Mutations of a minibinder against a DUF5680 domain-containing protein

The starting design was a 65-residue minibinder that laid an N-terminal loop and two helices across the strands and adjoining loops of a DUF5680 domain-containing protein from Candidatus Uhrbacteria. Binding was never measured; every structure and outcome described here was computed by structure prediction.

Target sequence: MSDLPKVAEITAFYLEASRYGYASGEKPRLFGDLIPDAKCFSFSRGSLHYLDVWVSGQPRADRRKHSFGFTIIWCGIQPVWYMRYDGWRLEEDPDKITPFLKKALAAVKTFMGGRGPMSYSEGCLVYQNFWNGEDDIKAFTGFDRIIRYSPNTAPQTVYSHSYGGGLLVDLPQN

Starting binder sequence: EKPNLDPEFSNTFKLEVLLHQAGVTYSDLKYKIENGKGSVPLVKDRLEELIEQAQEVAEKIKAEQ

The two are predicted to dock like this:
């Protein structure tokens, strides 16, 4: 019979794997033929496997570029954890929204809904993560966003993202 | 966590940013309390940090008088 990991082990594995994923700044790979144009990152350690997959659209008339994706963790061939997400960003070059987002996501120290810290700021951009879960990975929802502040204009949301996830099976407690 | 705002921003504008962030954080705190969500202590600590930072910037504005 397989030995399933403890919740704490999945949490530590997620935090490690996500550092090598989207927030690493590395170029993602194409996922394959089953979801055309989807991009991914993967990471494995021992029997634990992490896959993050997403698709992105083209900027629409409102200048928003939408995306959606999901993350799955397996132990061996058994899926044990997931997260779904979707959102949009504005296509604005001077603000460098995507590089700022990657810095914010990389700054997280503990599990916070699979996203960045509660707050992170640089220059005119402020990242916020509105987590609605407990202090673990078992079941959670929330959203995160980036606000641009400019003199003489109202604060502008330039990135908005919604997420949720949790365990797919019961796991041993710590 | 201390915001790393653009040093070119005036202290008046930095205060506007901090007050907006405090308002948003207060709204989140209220939502979490009303709905019995976790992380209330973390949101409360963040709100207190924002208030402290706003007070520091307000003192800089006063000193510019």

In the binder's N-terminal loop, the backbones of Asn4 and Asp6 hydrogen-bonded to target Gly123, and Phe9 rested on target Cys124. Phe13, Val17, His20 and Gln21 of the first helix surrounded target Tyr149. Farther along, Val24 and Asp28 covered target Phe130, and Lys32 reached target Trp131 and Asn132. The second helix set Leu42, Val43 and Arg46 against target Met118. Throughout, residues numbered above 100 belong to the target and the rest to the binder.

Trial 1 changed glutamate 1 to aspartate and phenylalanine 13 to histidine, and the variant was predicted to bind far more weakly than the starting design. Glu1 had only grazed the target, whereas Phe13 lay against Tyr149, Ser150 and Pro151. A smaller, more polar ring may suit that patch poorly, although the variant could not be placed reliably and neither mutation was tested alone.

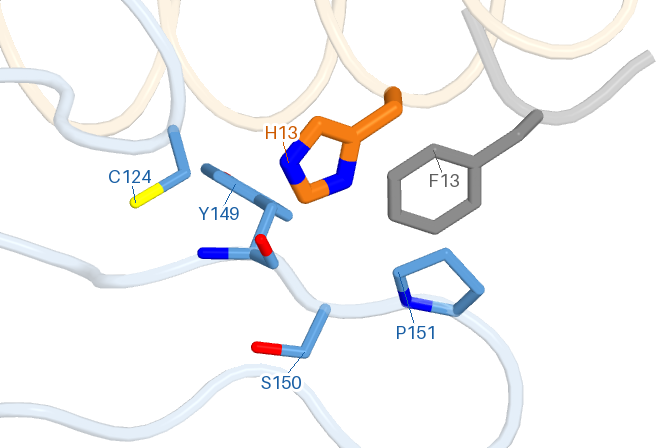
Phenylalanine 13 to histidine, overlaid on the earlier pose near target Tyr149, Ser150 and Pro151, with the old side chain gray, the new one orange and target residues blue. In every panel, a dashed line is a polar contact in that particular model; a bond that most other predictions lack is treated as absent in the text.

In trial 2, aspartate 6 to glycine with lysine 32 to alanine gave much weaker predicted binding. No dependable pose emerged. Glycine could have loosened the loop that paired with target Gly123, while alanine could not supply the lysine's hydrogen bonds to Asn132 and the Trp131 backbone.

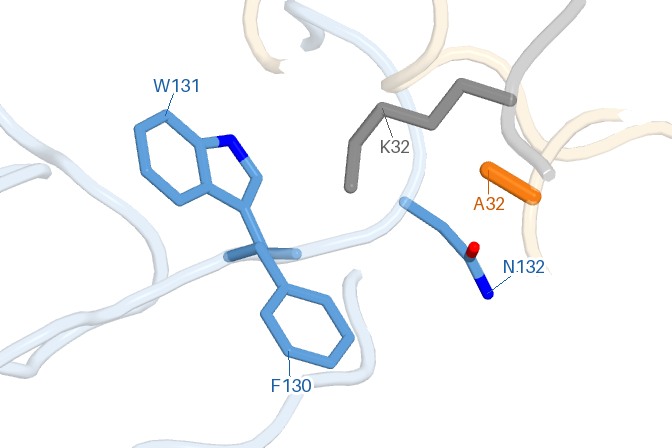
Lysine 32 to alanine, beside target Phe130, Trp131 and Asn132.

Trial 3 combined phenylalanine 9 to alanine with serine 39 to tyrosine and was predicted to bind more weakly. Phe9 had covered target Cys124, and Ser39, between the helices, had just brushed Trp131. Either lost nonpolar contact or added bulk might have been responsible, but the new arrangement was uncertain.

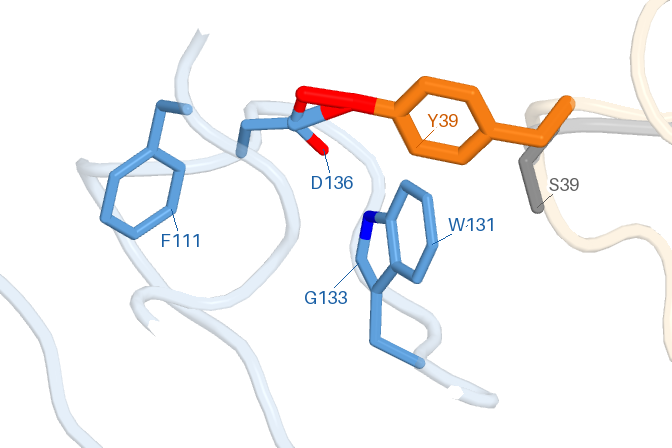
Serine 39 to tyrosine, with target Phe111, Trp131, Gly133 and Asp136.

Proline 3 to asparagine, phenylalanine 13 to valine and aspartate 28 to methionine together weakened predicted binding in trial 4. The original residues had met the target at Ser121 (faintly), around Tyr149 and at Phe130, respectively. Valine may be too short to replace the aromatic ring, though three mutations and an unreliable pose left the cause open.

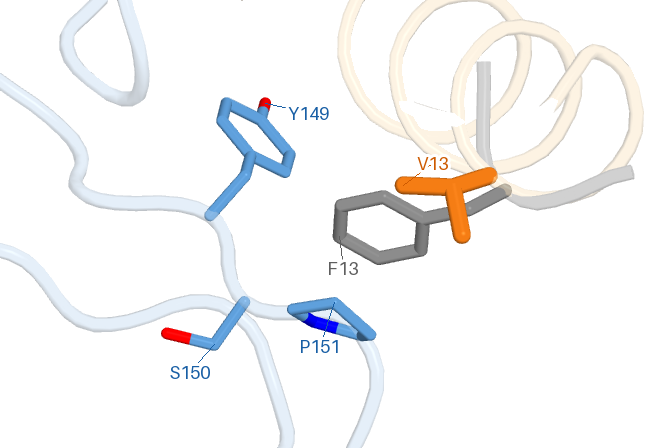
Phenylalanine 13 to valine, near target Tyr149, Ser150 and Pro151.

Trial 5 changed threonine 25 to alanine and arginine 46 to glutamine, and the variant was predicted to bind more tightly. Ala25 gave up a marginal contact with target Gln128. Gln46 only skimmed Met118 and Ser119, where arginine had pressed against both and hydrogen-bonded to the serine, and binder Leu42 also lost its hold on Met118. These losses did not explain the gain. The variant replaced the starting design as the current lead.

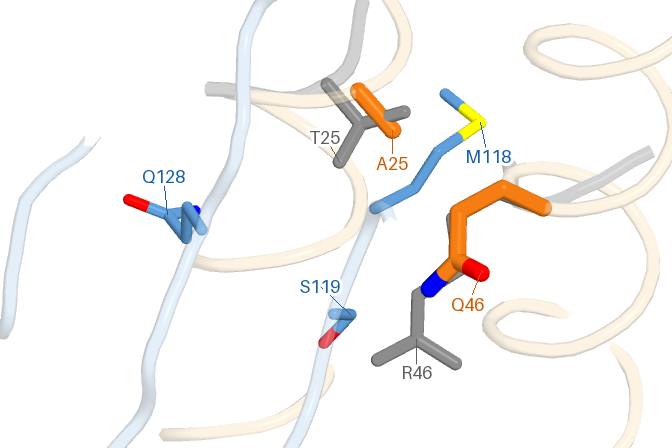
Arginine 46 to glutamine and threonine 25 to alanine, with target Met118, Ser119 and Gln128.

With lysine 32 to arginine, trial 6 was predicted to bind more weakly than the current lead. Arginine preserved the positive charge and the hydrogen bond to the target's Trp131 backbone, but binder Gln21 no longer nestled against Tyr149. The larger side chain may have shifted how the first helix sat.

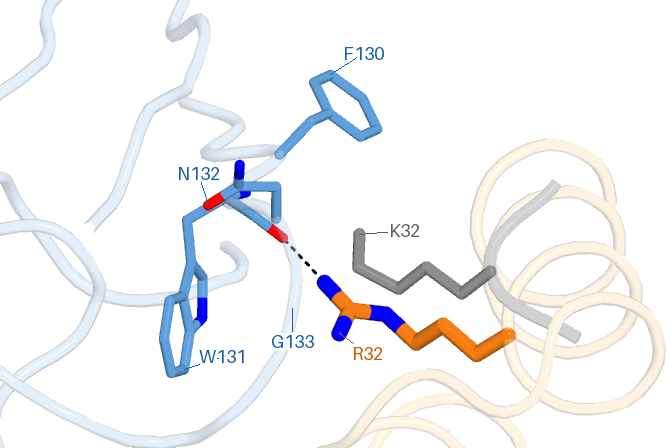
Lysine 32 to arginine, beside target Phe130, Trp131, Asn132 and Gly133.

Trial 7, leucine 5 to alanine plus aspartate 6 to alanine, sharply weakened predicted binding. Leu5 had made only glancing contacts, while Asp6 had leaned on target Gly123, and the variant's placement was unclear. Together with trial 2, this suggested that the aspartate side chain helps shape the loop for backbone pairing, although it was never mutated alone.

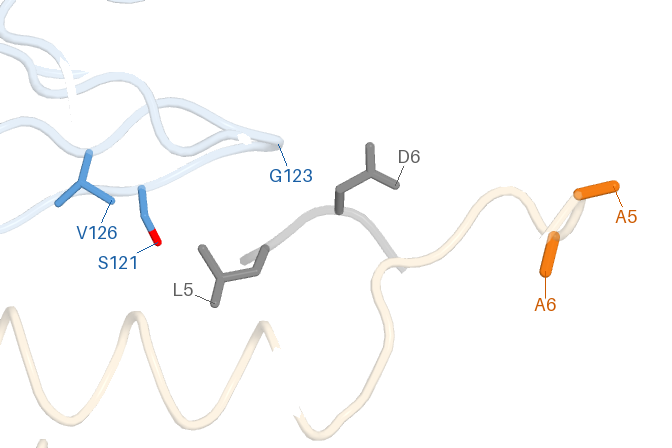
Aspartate 6 to alanine and leucine 5 to alanine, overlaid on the earlier pose near target Ser121, Gly123 and Val126.

Histidine 20 to leucine was the sole mutation in trial 8, and the design was predicted to bind far more weakly. His20 had lain against target Tyr149 and Pro155 and hydrogen-bonded to the tyrosine. Leucine offers neither a flat ring nor a polar group, which may be why no well-defined complex was obtained.

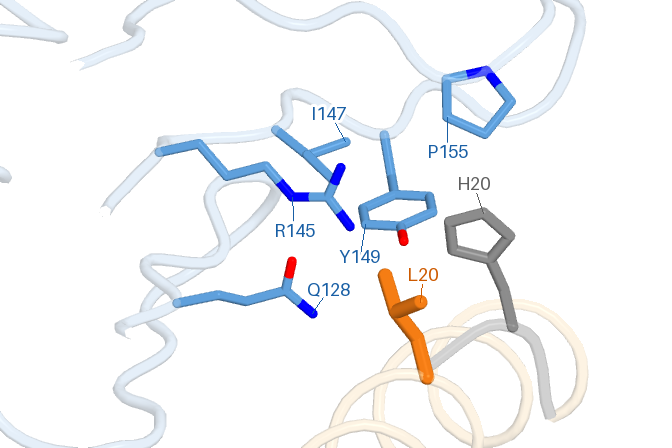
Histidine 20 to leucine, among target Ile147, Tyr149 and Pro155.

In trial 9, glutamine 46 to serine led to weaker predicted binding. Serine retained a faint contact with target Met118 but no longer reached Ser119, and new packing of binder Gln21 on Gln128 and Leu42 on Trp131 did not compensate. Glutamine's intermediate length may suit this site, although its comparison with arginine had involved a second mutation.

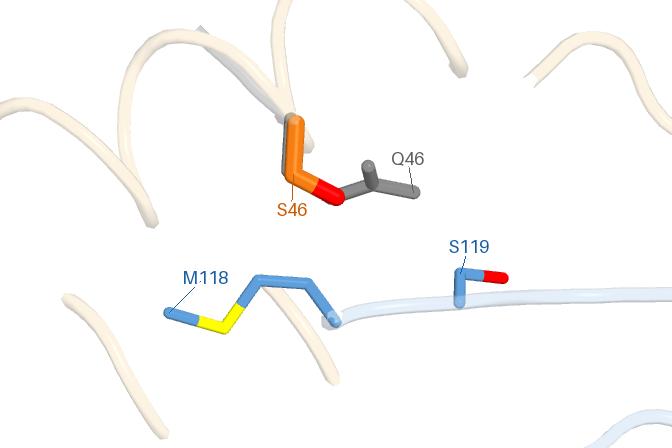
Glutamine 46 to serine, beside target Met118 and Ser119.

Trial 10 paired asparagine 4 to lysine with phenylalanine 9 to tryptophan and was predicted to bind much more weakly. Trp9 kept contact with target Cys124 and added Tyr149, but Lys4 lacked the backbone hydrogen bonds that Asn4 had made to Ser121 and Gly123. Elsewhere, binder Gln46 gained contact with Met118 and Gln21 lost it with Val126. Disturbed loop pairing was a plausible contributor, since a side chain can influence the shape its backbone adopts.

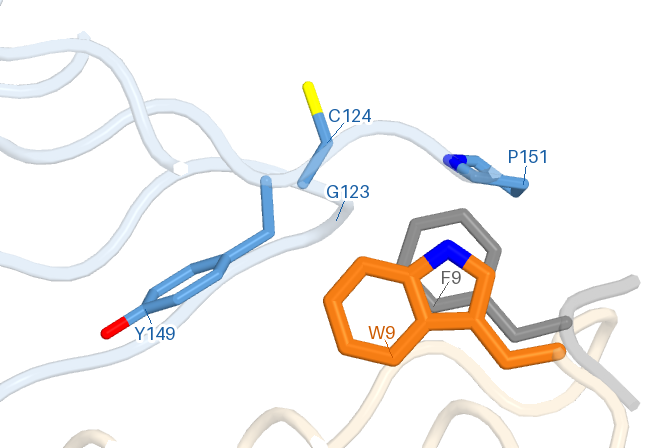
Phenylalanine 9 to tryptophan, with target Gly123, Cys124, Tyr149 and Pro151.

When trial 11 changed lysine 32 to glutamate, predicted binding became far weaker. The lysine had hydrogen-bonded to the backbone of target Trp131. Glutamate reverses the charge and cannot donate such a bond, a likely explanation that the uncertain pose could not confirm.

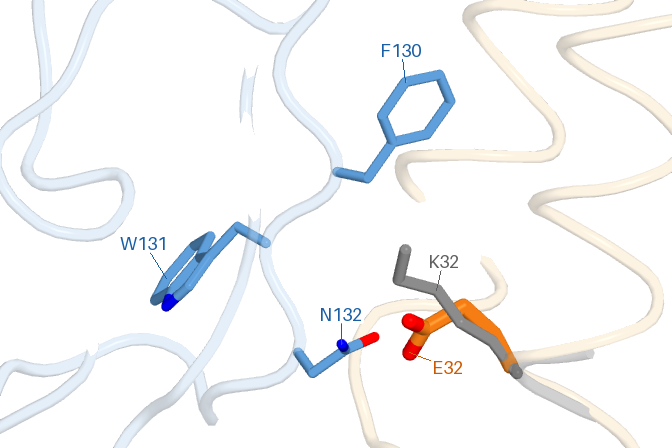
Lysine 32 to glutamate, overlaid on the earlier pose near target Phe130, Trp131 and Asn132.

Trial 12 introduced glutamate 1 to threonine and valine 17 to alanine, and the variant was predicted to bind far more weakly. Its position on the target was unresolved. Because Glu1 had no persistent contact while Val17 sat on Tyr149, the loss of valine's branched nonpolar surface seemed the likelier cause, though it was not isolated.

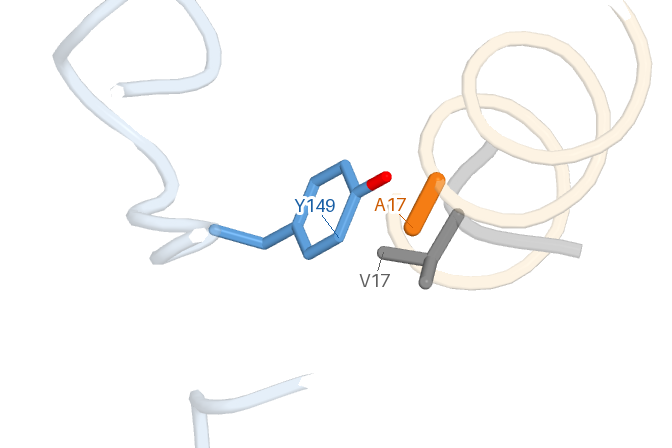
Valine 17 to alanine, next to target Tyr149.

Valine 24 to phenylalanine and lysine 32 to isoleucine, combined in trial 13, greatly weakened predicted binding. The first put a large ring where valine had met target Phe130, and the second removed the hydrogen-bond donor facing the Trp131 backbone. This trial yielded no trustworthy pose and could not separate the two effects.

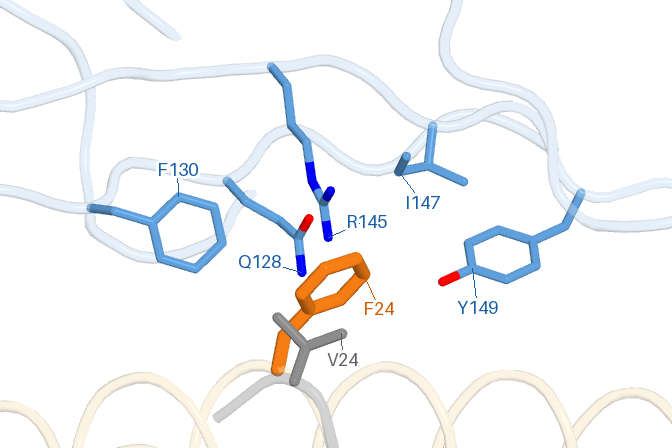
Valine 24 to phenylalanine, overlaid on the earlier pose near target Phe130, Arg145 and Ile147.

Trial 14 changed only phenylalanine 13 to tryptophan and was predicted to bind far more weakly. The binder no longer had a clear placement. With the histidine and valine variants also faring poorly, the surface formed by target Tyr149, Ser150 and Pro151 appeared to prefer a nonpolar ring of phenylalanine's size.

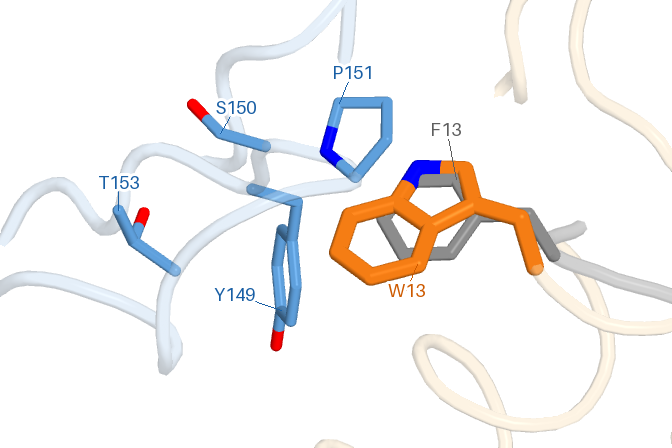
Phenylalanine 13 to tryptophan, beside target Tyr149, Ser150, Pro151 and Thr153.

In trial 15, leucine 5 to phenylalanine with valine 43 to isoleucine produced much weaker predicted binding. Leu5 had lightly touched target Ser121, Gly123 and Val126, and Val43 had rested on Met118. Both replacements were larger, so crowding was possible, but the structure was too uncertain to show it.

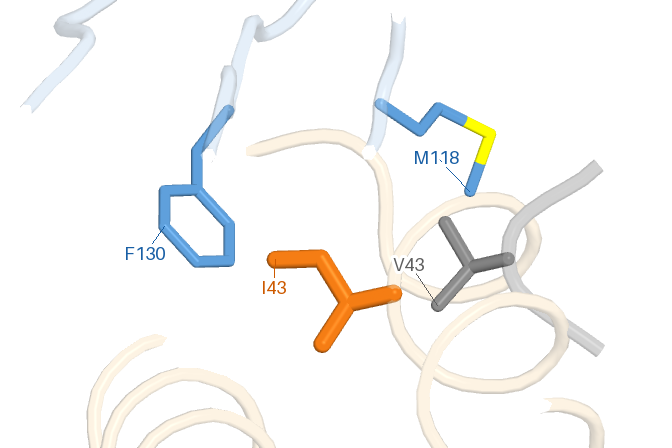
Valine 43 to isoleucine, near target Met118 and Phe130.

Trial 16 changed only proline 3 to tyrosine and was predicted to bind more tightly. Where proline had scarcely reached target Ser121, tyrosine lay across both Ser121 and Val126. Binder Phe9 also gained contact with Pro151, and Gln46 with Met118. The broad ring probably helped seat the N-terminal loop on the target's strands. This variant, which retained Ala25 and Gln46, became the current lead.

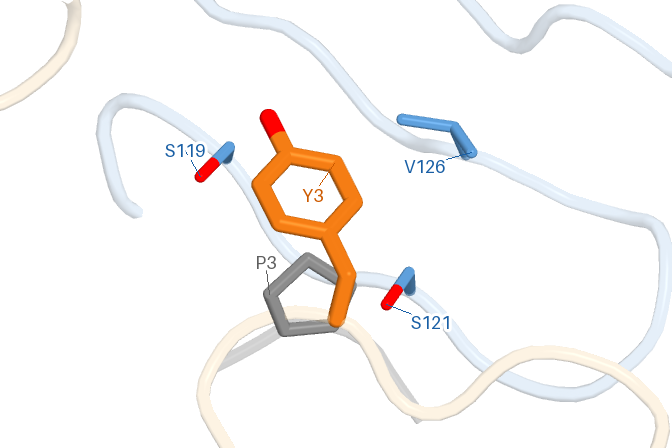
Proline 3 to tyrosine, with target Ser119, Ser121 and Val126.

Lysine 2 to glutamate and phenylalanine 9 to tryptophan made up trial 17, which was predicted to bind more weakly. Glu2 lost the lysine's slight contact with target Ser121, and Trp9 stayed on Cys124 but exchanged Pro151 for Tyr149. Both Trp9 variants had thus fallen behind, hinting that phenylalanine fitted better, although each carried another mutation.

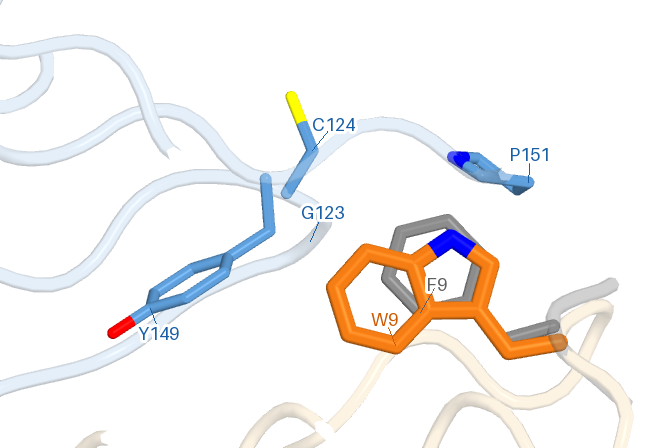
Phenylalanine 9 to tryptophan, near target Cys124, Tyr149 and Pro151.

Trial 18 combined glutamate 1 to methionine, valine 24 to phenylalanine and lysine 32 to arginine, and the design was predicted to bind more tightly. Met1 brushed target Ser119, Phe24 lay against Arg145 and Ile147 instead of Phe130, and Arg32 held the Trp131 backbone but lacked the bond to Asn132 that lysine made in the current lead. Binder Gln21 gained packing on Gln128 and Ser39 on Trp131, and Gln46 formed a hydrogen bond to Ser119. Arginine alone had been unfavorable in trial 6, and Phe24 had fared poorly alongside Ile32, so the ring may help only while position 32 can donate a hydrogen bond. No single mutation could be credited, and all three entered the current lead.

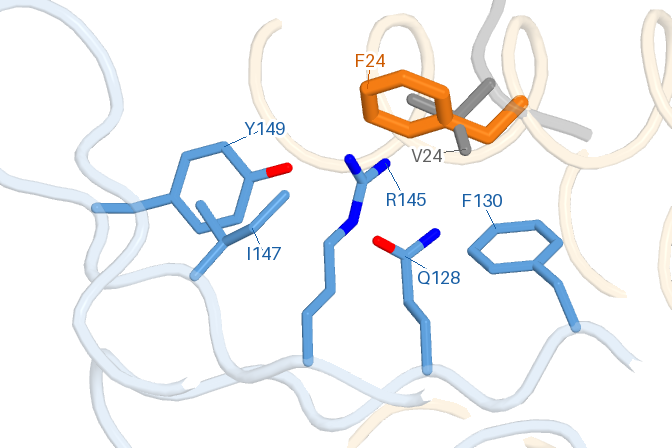
Valine 24 to phenylalanine, among target Phe130, Arg145 and Ile147.

In trial 19, leucine 42 to tyrosine weakened predicted binding. Leucine had fitted against target Met112, Met118 and Trp131, whereas tyrosine kept only Met112 and extended to Asp135. The longer, more polar side chain apparently matched this hydrophobic cluster less well, and Leu42 was retained.

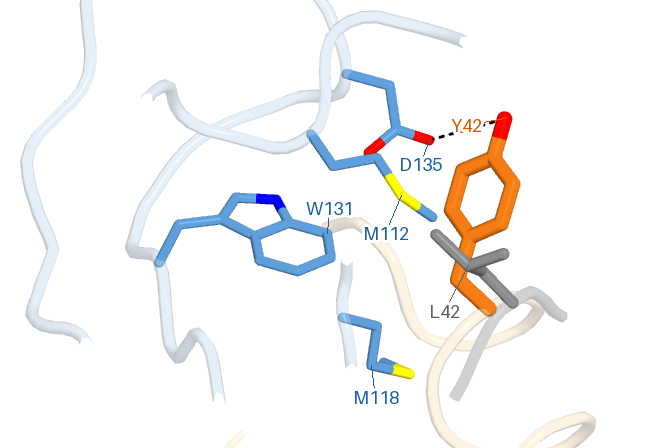
Leucine 42 to tyrosine, with target Met112, Met118, Trp131 and Asp135.

The best design overall came from trial 18 and was predicted to bind far more tightly than the starting design. It carried glutamate 1 to methionine, proline 3 to tyrosine, valine 24 to phenylalanine, threonine 25 to alanine, lysine 32 to arginine and arginine 46 to glutamine.

Final binder sequence: MKYNLDPEFSNTFKLEVLLHQAGFAYSDLKYRIENGKGSVPLVKDQLEELIEQAQEVAEKIKAEQ

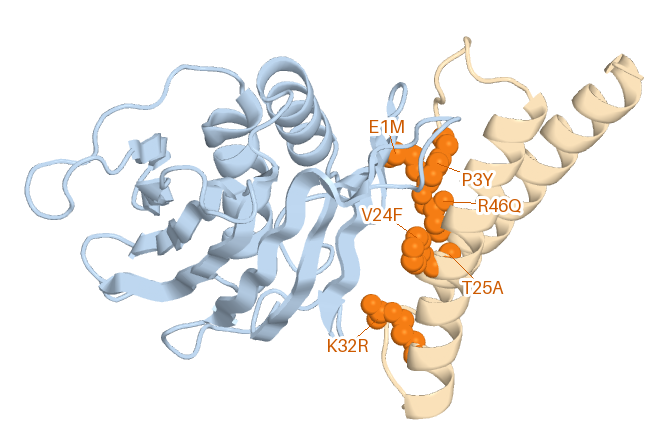
The whole final complex, with the target pale blue, the binder pale orange and side chains that differ from the start as orange spheres.

The predictions favored a binder that enclosed target Tyr149 with phenylalanines at positions 9 and 13, a branched nonpolar Val17, and hydrogen-bonding His20 and Gln21. In the N-terminal loop, they favored an aromatic Tyr3 over target Ser121 and Val126, with Asn4 and Asp6 preserving the backbone pairing to Gly123. Position 32 appeared to need a long, positively charged donor for the target's Trp131 backbone, and Phe24 against Arg145 and Ile147 was favored in the company of Arg32 and Met1. On the second helix, the preferred residues were aliphatic Leu42 and Val43 at target Met118 and a neutral, polar Gln46 beside Ser119. The clearest things to avoid were tryptophan at 13, leucine at 20, a negative charge at 32, tyrosine at 42 and serine at 46; combined mutations also argued, less directly, against trimming positions 6, 9, 13 or 17.